# A minibinder on the loops of an iron-molybdenum cofactor biosynthesis protein

A loop proline, flanked by an aspartate and an arginine, marked the binding site on the target, a dinitrogenase iron-molybdenum cofactor biosynthesis domain-containing protein from Thermodesulfobacteriota. A 78-residue minibinder laid its second helix across that loop. All structures and binding effects described here were computed, not observed.

Target sequence: MKIAVSSEGPGLDSMVDPRFGRAAGFVLVDTDSMAAEYLDNGASQILAQGAGIETAERLAVAGIRAVLSGYVGPKAFAALQAADIAVYQDLDGRSVREAVRCYLEGGVTAADAPNKQA

Starting binder: SEEEEKLALELSMLLEDAEDIDEEEVFASLKYYVRKLGLERVLRRMEEMGRIMGAKSPKYARRVERLIARLRAWAAAQ

The two are predicted to dock like this:
């Protein structure tokens, strides 16, 4: 299964990016092999609007089944749900490796709704 | 450095548009910039923007004040 972690850099030792739509990029992890790739997100970062939806669509095209990130906004969340991608929030403050470990050990719960409404 | 100047410009652009962006999304971005530039630098810029743009928009000023308080609380808990 392929998962995506919002990441400040290309490796598993990078910190989770607290942003989803405007994250620097995503570390794509195959949970069976632990092989990792990097997907740059610069194109979405420069959008005036719709960065979260654009990013969600790019991850769906990449065959991602779960997203690990900090904050995922309502429109991005809805787009990910429509693509049957599970959303795990509030994982920033740790490395990508630590986030993946928490996910694999069942230490995180898939979100039913966008995190924290203002 | 050149990277820090780029990040500072990005922070300014975020803050200029903050009222048009979901507050949780702004807060997530502020956490990112604190990691890159440090808390003091981010707060200083937020206070400056709050004064400049808040002079014409009380709603902007209130949002920035709320975000400053929230960011300080988050940083103290790290």
């Amino acid at each position: 299964m392929k998962i995506a972690v919002s990441s400040e850099g290309p490796g598993l030792d990078s910190m989770v990016d607290p942003r989803f739509g405007r994250a620097a990029g995503f570390v794509l992890v195959d949970t069976d092999s632990m092989a990792a790739e990097y997907l740059d997100n610069g194109a979405s970062q420069i959008l005036a609007q719709g960065a979260g939806i654009e990013t969600a669509e790019r991850l769906a095209v990449a065959g991602i089944r779960a997203v690990l990130s900090g904050y995922v906004g309502p429109k991005a969340f809805a787009a990910l749900q429509a693509a049957d991608i599970a959303v795990y929030q509030d994982l920033d403050g740790r490395s990508v490796r630590e986030a993946v470990r928490c996910y694999l050990e069942g230490g995180v719960t898939a979100a039913d709704a966008p995190n924290k409404q203002a | 450095s050149e990277e820090e100047e780029k990040l500072a410009l990005e922070l300014s652009m975020l803050l200029e548009d903050a009222e048009d962006i979901d507050e949780e999304e702004v807060f997530a971005s502020l956490k990112y910039y604190v990691r890159k530039l440090g808390l003091e630098r981010v707060l200083r810029r937020m206070e400056e923007m709050g004064r400049i743009m808040g002079a014409k928009s009380p709603k902007y000023a209130r949002r920035v004040e709320r975000l400053i308080a929230r960011l300080r609380a988050w940083a103290a808990a790290q």

Each variant was made from, and compared with, the incumbent, the best design so far.

## Helix 2 and the charged loops

Predicted affinity fell sharply for the variant combining tyrosine 32 to arginine with methionine 53 to lysine. The binder's Tyr32 had rested against target Glu8, Pro18 and Arg19, whereas Met53, in helix 3, had made no lasting contact. No reliable bound model emerged. Replacing an aromatic ring with a positive charge beside target Arg19 was a plausible cause, though the mutations were not separated.

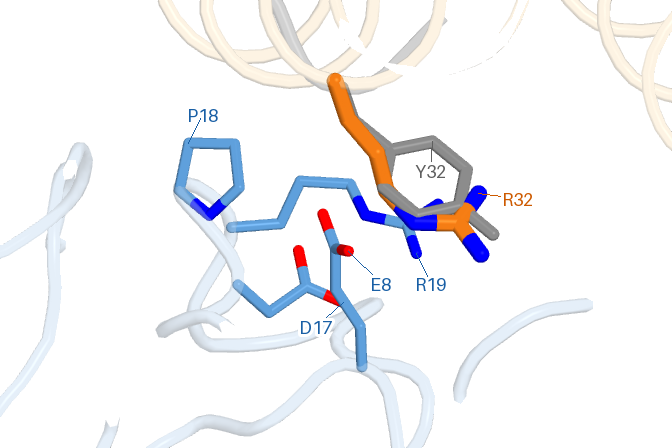
Tyrosine 32 to arginine, with the old side chain gray, the new one orange, and target Glu8, Asp17, Pro18 and Arg19 blue. Here and below, any dashes link polar atoms that lie close in one sampled model; the text goes by what most predictions agree on, which may be fewer bonds.

Following glutamate 25 to tyrosine and arginine 35 to lysine, the modelled complex was far less stable and its geometry uncertain. These helix 2 residues had formed salt bridges, Glu25 with target Arg22 and Arg35 with target Glu8. Tyrosine removed a charge; lysine kept one but lacked arginine's broad, hydrogen-bonding guanidinium group.

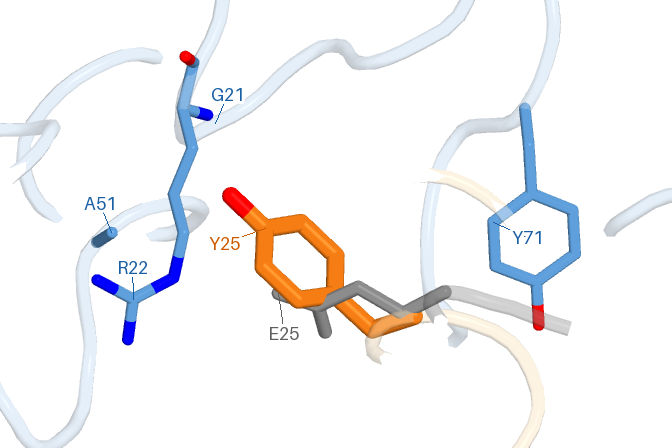
Glutamate 25 to tyrosine, near target Arg22 and Tyr71.

With glutamate 25 to lysine and arginine 35 to valine, the binder was expected to bind much less avidly, and could not be placed reliably. Lysine may have repelled target Arg22, while the short, neutral valine could hardly replace Arg35 against target Glu8 and Met15.

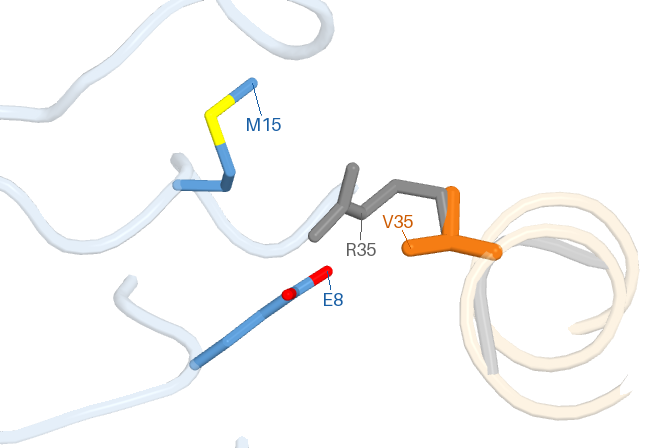
Arginine 35 to valine, overlaid on the incumbent's pose beside target Glu8 and Met15.

## Helices 1 and 2 across the site

Carrying aspartate 17 to phenylalanine, the modelled complex appeared more stable than the incumbent. In helix 1, the aspartate had lacked a steady partner, but the new ring lay against target Leu47, probably burying hydrophobic surface. This variant became the incumbent.

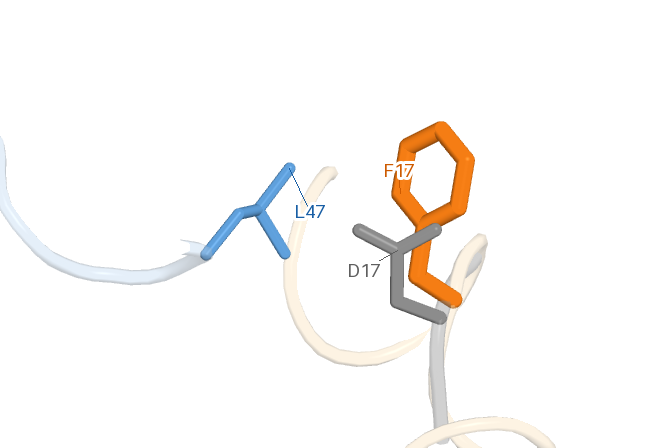
Aspartate 17 to phenylalanine, beside target Leu47.

Glutamate 24 to tyrosine, together with tyrosine 32 to glutamate, greatly lowered predicted affinity. In helix 2, Glu24 had touched target Tyr71 and hydrogen-bonded to target Gln117. The variant gave no dependable structure, but probably disturbed those bonds and sacrificed the ring packing over target Pro18.

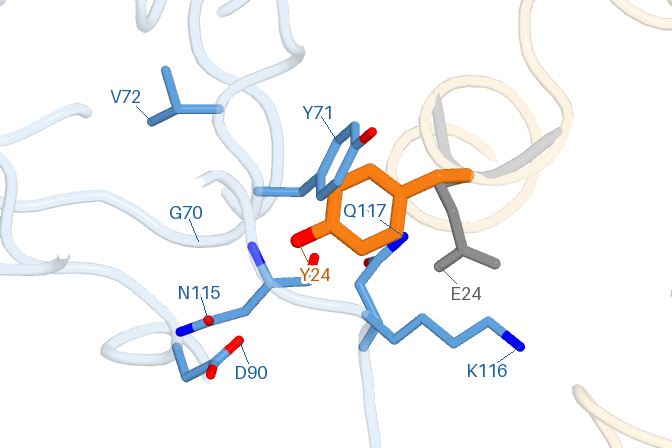
Glutamate 24 to tyrosine, overlaid on the incumbent's pose near target Tyr71, Lys116 and Gln117.

After methionine 13 to glutamate, phenylalanine 17 to asparagine and arginine 63 to leucine, the computed complex was more stable, and all three were kept. Helix 1 exchanged its packing against target Leu47 for polar contacts: Glu13 paired with target Arg22, and Asn17 hydrogen-bonded to target Gln49. Binder Glu10 also bridged to that arginine, while binder Glu25 let go. Leu63, in helix 4, made no steady contact. No single mutation could be credited.

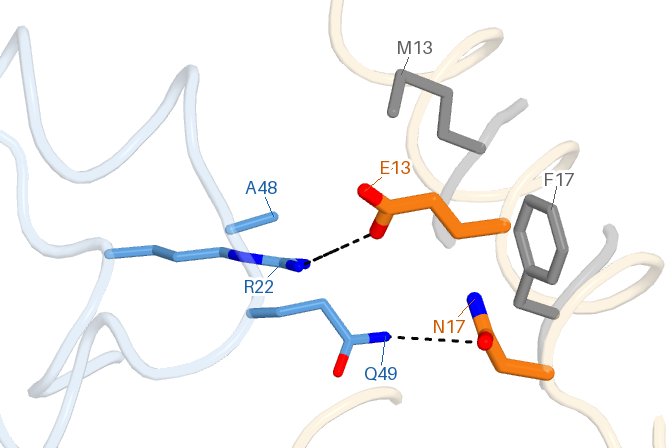
Methionine 13 to glutamate and phenylalanine 17 to asparagine near target Arg22, Ala48 and Gln49, with the old binder overlaid on the new pose.

With leucine 7 to tyrosine and alanine 8 to arginine, the binder was predicted to hold the target far less tightly. Neither position engaged the target before or after, yet binder Glu10 and Glu13 lost their bridges to target Arg22, which returned to binder Glu25. The larger side chains may have shifted helix 1.

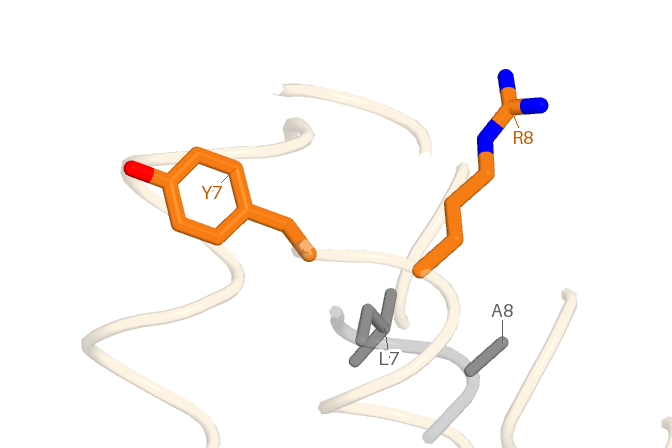
Leucine 7 to tyrosine and alanine 8 to arginine, with the old binder overlaid on the new pose and no target residue close enough to draw.

Bearing glutamate 13 to methionine and tyrosine 33 to phenylalanine, the complex appeared more stable in the prediction, and the variant replaced the incumbent. The restored Met13 traded a salt bridge for packing against target Arg22, Ile46 and Ala48. Binder Glu10 now paired with target Arg19 and leaned on Arg22, which regained its bridge to binder Glu25. Either ring at binder position 33 only grazed target Arg19, so the contacts pointed toward position 13 without isolating it.

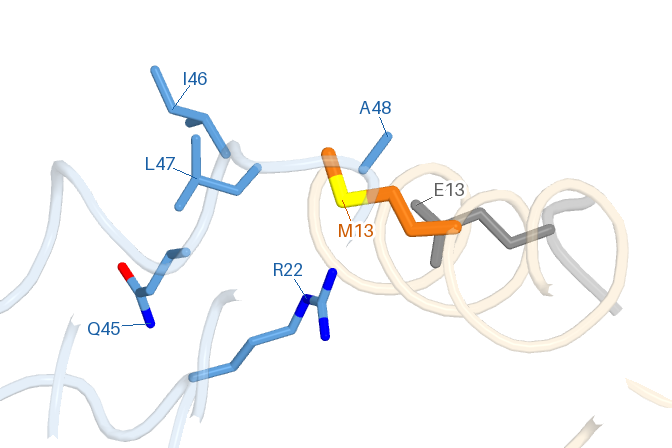
Glutamate 13 to methionine, near target Arg22, Ile46 and Ala48.

## The connecting loop and its flanking helices

Predicted affinity dropped steeply with asparagine 17 to methionine, aspartate 22 to glutamate and alanine 69 to lysine. Binder Met17 touched target Leu47, but the backbone hydrogen bond to target Gln49 was gone, as was binder Glu10's hold on target Arg19 and Arg22. In the binder's loop, Glu22 preserved the contacts with target Tyr71; position 69, in helix 4, remained without a partner. The losses thus seemed to lie along helix 1, whichever mutation caused them.

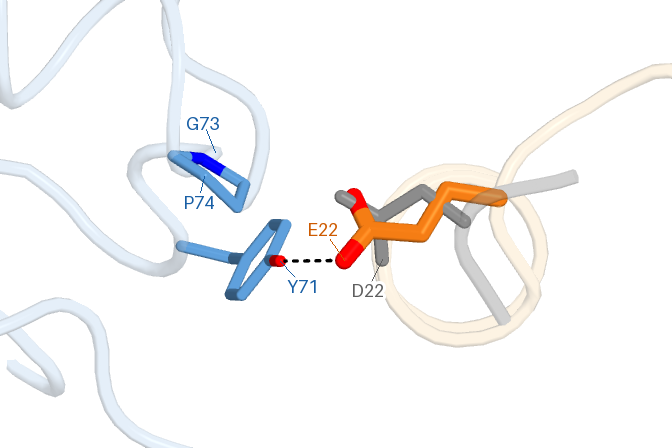
Aspartate 22 to glutamate, beside target Tyr71, Gly73 and Pro74.

Following serine 12 to aspartate, serine 29 to asparagine and tyrosine 32 to arginine, the predicted complex was much less stable, with no trustworthy arrangement. Binder Ser12 had lacked steady contacts, and Ser29 had merely brushed target Arg19. Suspicion fell on the loss of Tyr32, which had covered target Glu8, Asp17, Pro18 and Arg19.

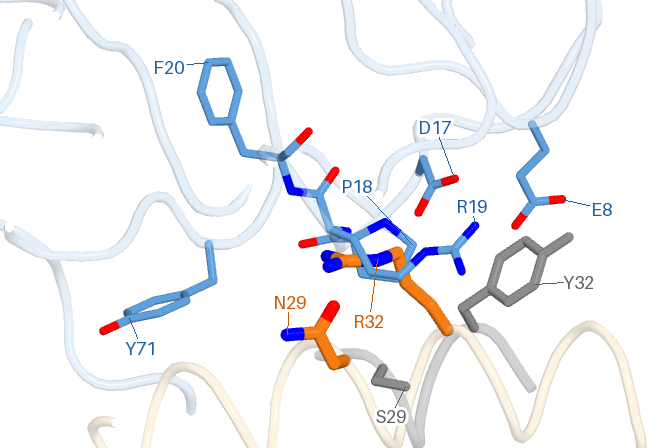
Tyrosine 32 to arginine and serine 29 to asparagine, overlaid on the incumbent's pose near target Glu8, Pro18 and Arg19.

With asparagine 17 to aspartate alone, the binder was expected to bind less avidly. The aspartate still hydrogen-bonded to target Gln49, but binder Glu10 lost target Arg19 and Arg22, and binder Tyr32 lost target Asp17. Because the two side chains are nearly the same size, the added charge was the likelier cause.

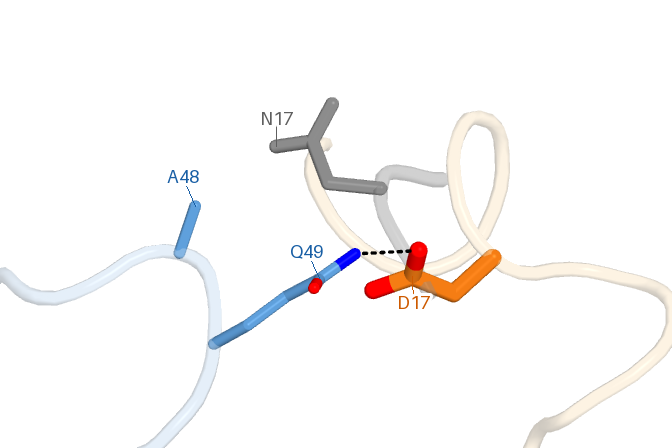
Asparagine 17 to aspartate, beside target Ala48 and Gln49.

Carrying aspartate 22 to phenylalanine and tyrosine 32 to glutamine, the modelled complex appeared far less stable than the incumbent, and its structure was unresolved. Phenylalanine's side chain could not reproduce the hydrogen bond from binder Asp22 to target Tyr71, and glutamine offered no ring to cover target Pro18. Either loss might have sufficed.

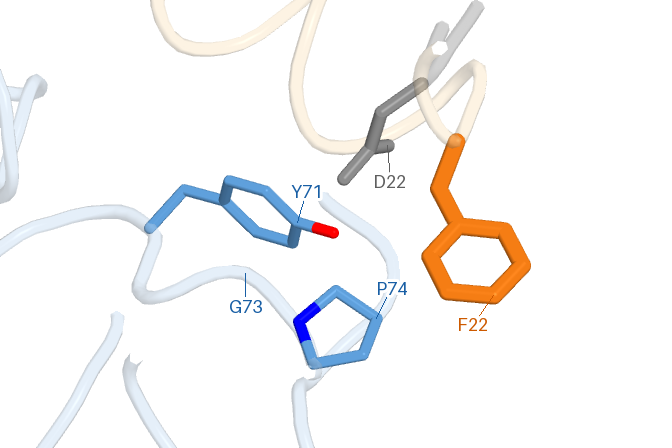
Aspartate 22 to phenylalanine, overlaid on the incumbent's pose near target Tyr71, Gly73 and Pro74.

## The edges and centre of the helical face

Predicted affinity rose for the variant with methionine 13 to valine and lysine 36 to arginine, and both were carried forward. Of methionine's partners, valine kept only target Ala48. In helix 2, Arg36 gave up lysine's salt bridge to target Glu8 and found no steady replacement. The contacts did not explain the gain.

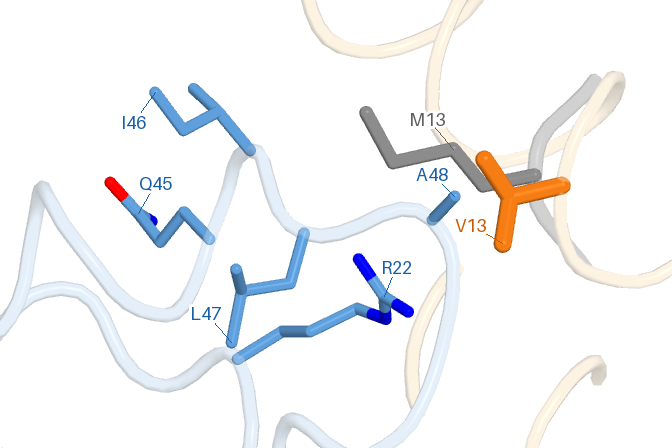
Methionine 13 to valine, near target Arg22, Ile46 and Ala48.

After glutamate 25 to lysine alone, the computed complex was far less stable, and no convincing binding mode remained. In the incumbent, Glu25 lay against target Tyr71 and no longer bridged to target Arg22. That arginine was still nearby, however, so charge repulsion was a reasonable inference.

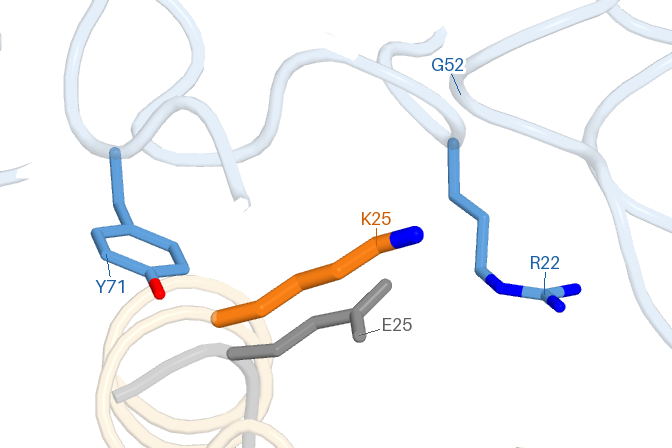
Glutamate 25 to lysine, overlaid on the incumbent's pose near target Arg22, Gly52 and Tyr71.

With alanine 28 to glycine and arginine 35 to proline, the binder was predicted to bind far more weakly. Binder Ala28 had nestled against target Pro18 and Arg19, which glycine scarcely reached. Proline lost the contacts with target Glu8 and Met15, although binder Arg36 took up a bridge to Glu8. Both replacements tend to destabilize helices and may also have loosened helix 2.

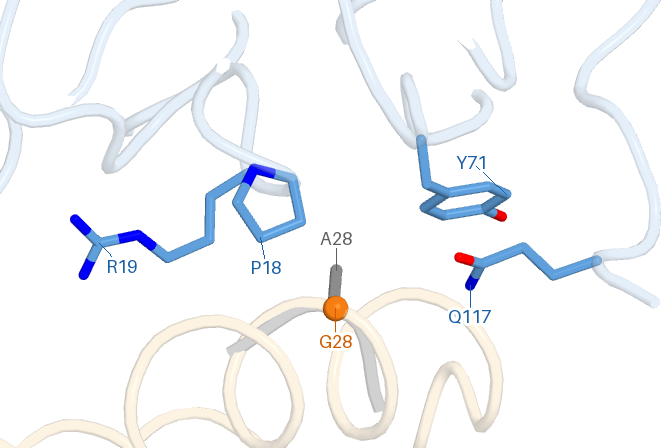
Alanine 28 to glycine, near target Pro18, Arg19, Tyr71 and Gln117.

Bearing glutamate 10 to tyrosine, tyrosine 32 to lysine and arginine 70 to threonine, the modelled complex appeared much less stable than the incumbent and had no well-defined geometry. Each mutation replaced an interface residue: Glu10 had paired with target Arg19, Tyr32 had covered the proline loop, and Arg70, in helix 4, had hydrogen-bonded to the backbone of target Gln117.

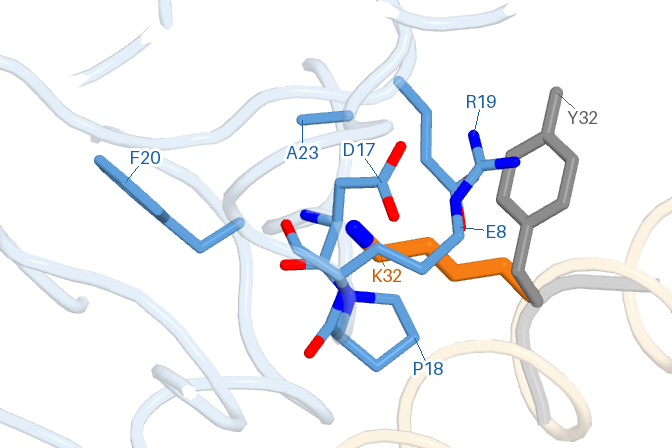
Tyrosine 32 to lysine, overlaid on the incumbent's pose near target Glu8, Asp17, Pro18 and Arg19.

## The interface as a whole

The best design was the variant that introduced Val13 and Arg36. It also differed from the start by Asn17, Phe33 and Leu63, and its predicted binding was far better, with a confidently modelled interface.

Final binder: SEEEEKLALELSVLLENAEDIDEEEVFASLKYFVRRLGLERVLRRMEEMGRIMGAKSPKYARLVERLIARLRAWAAAQ

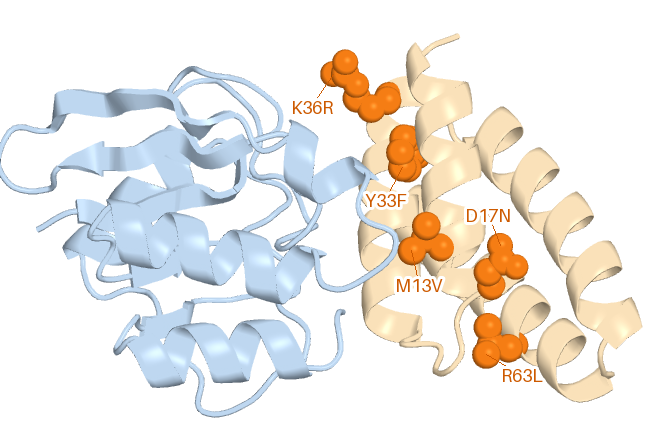
The final complex, with the target pale blue, the binder pale orange, and side chains that differ from the start as orange spheres.

The predictions favored a binder whose helix 2 set a small Ala28 and an aromatic Tyr32 against target Pro18 and Arg19. Around them, basic Lys31 and Arg35 met target Asp92 and Glu8, respectively, and acidic Asp22, Glu24 and Glu25 gathered at target Tyr71. Binder Glu24, Phe27, Lys31 and Arg70 held target Gln117. On helix 1, the favored combination was an acidic Glu10 for the target's arginines, a compact Val13 for target Ala48, and a neutral Asn17 in preference to aspartate.

The clearest thing to avoid was lysine at binder position 25. The predictions also disfavored every variant that replaced binder Tyr32 or Arg35, and the one that enlarged positions 7 and 8, although none of those mutations was tested alone.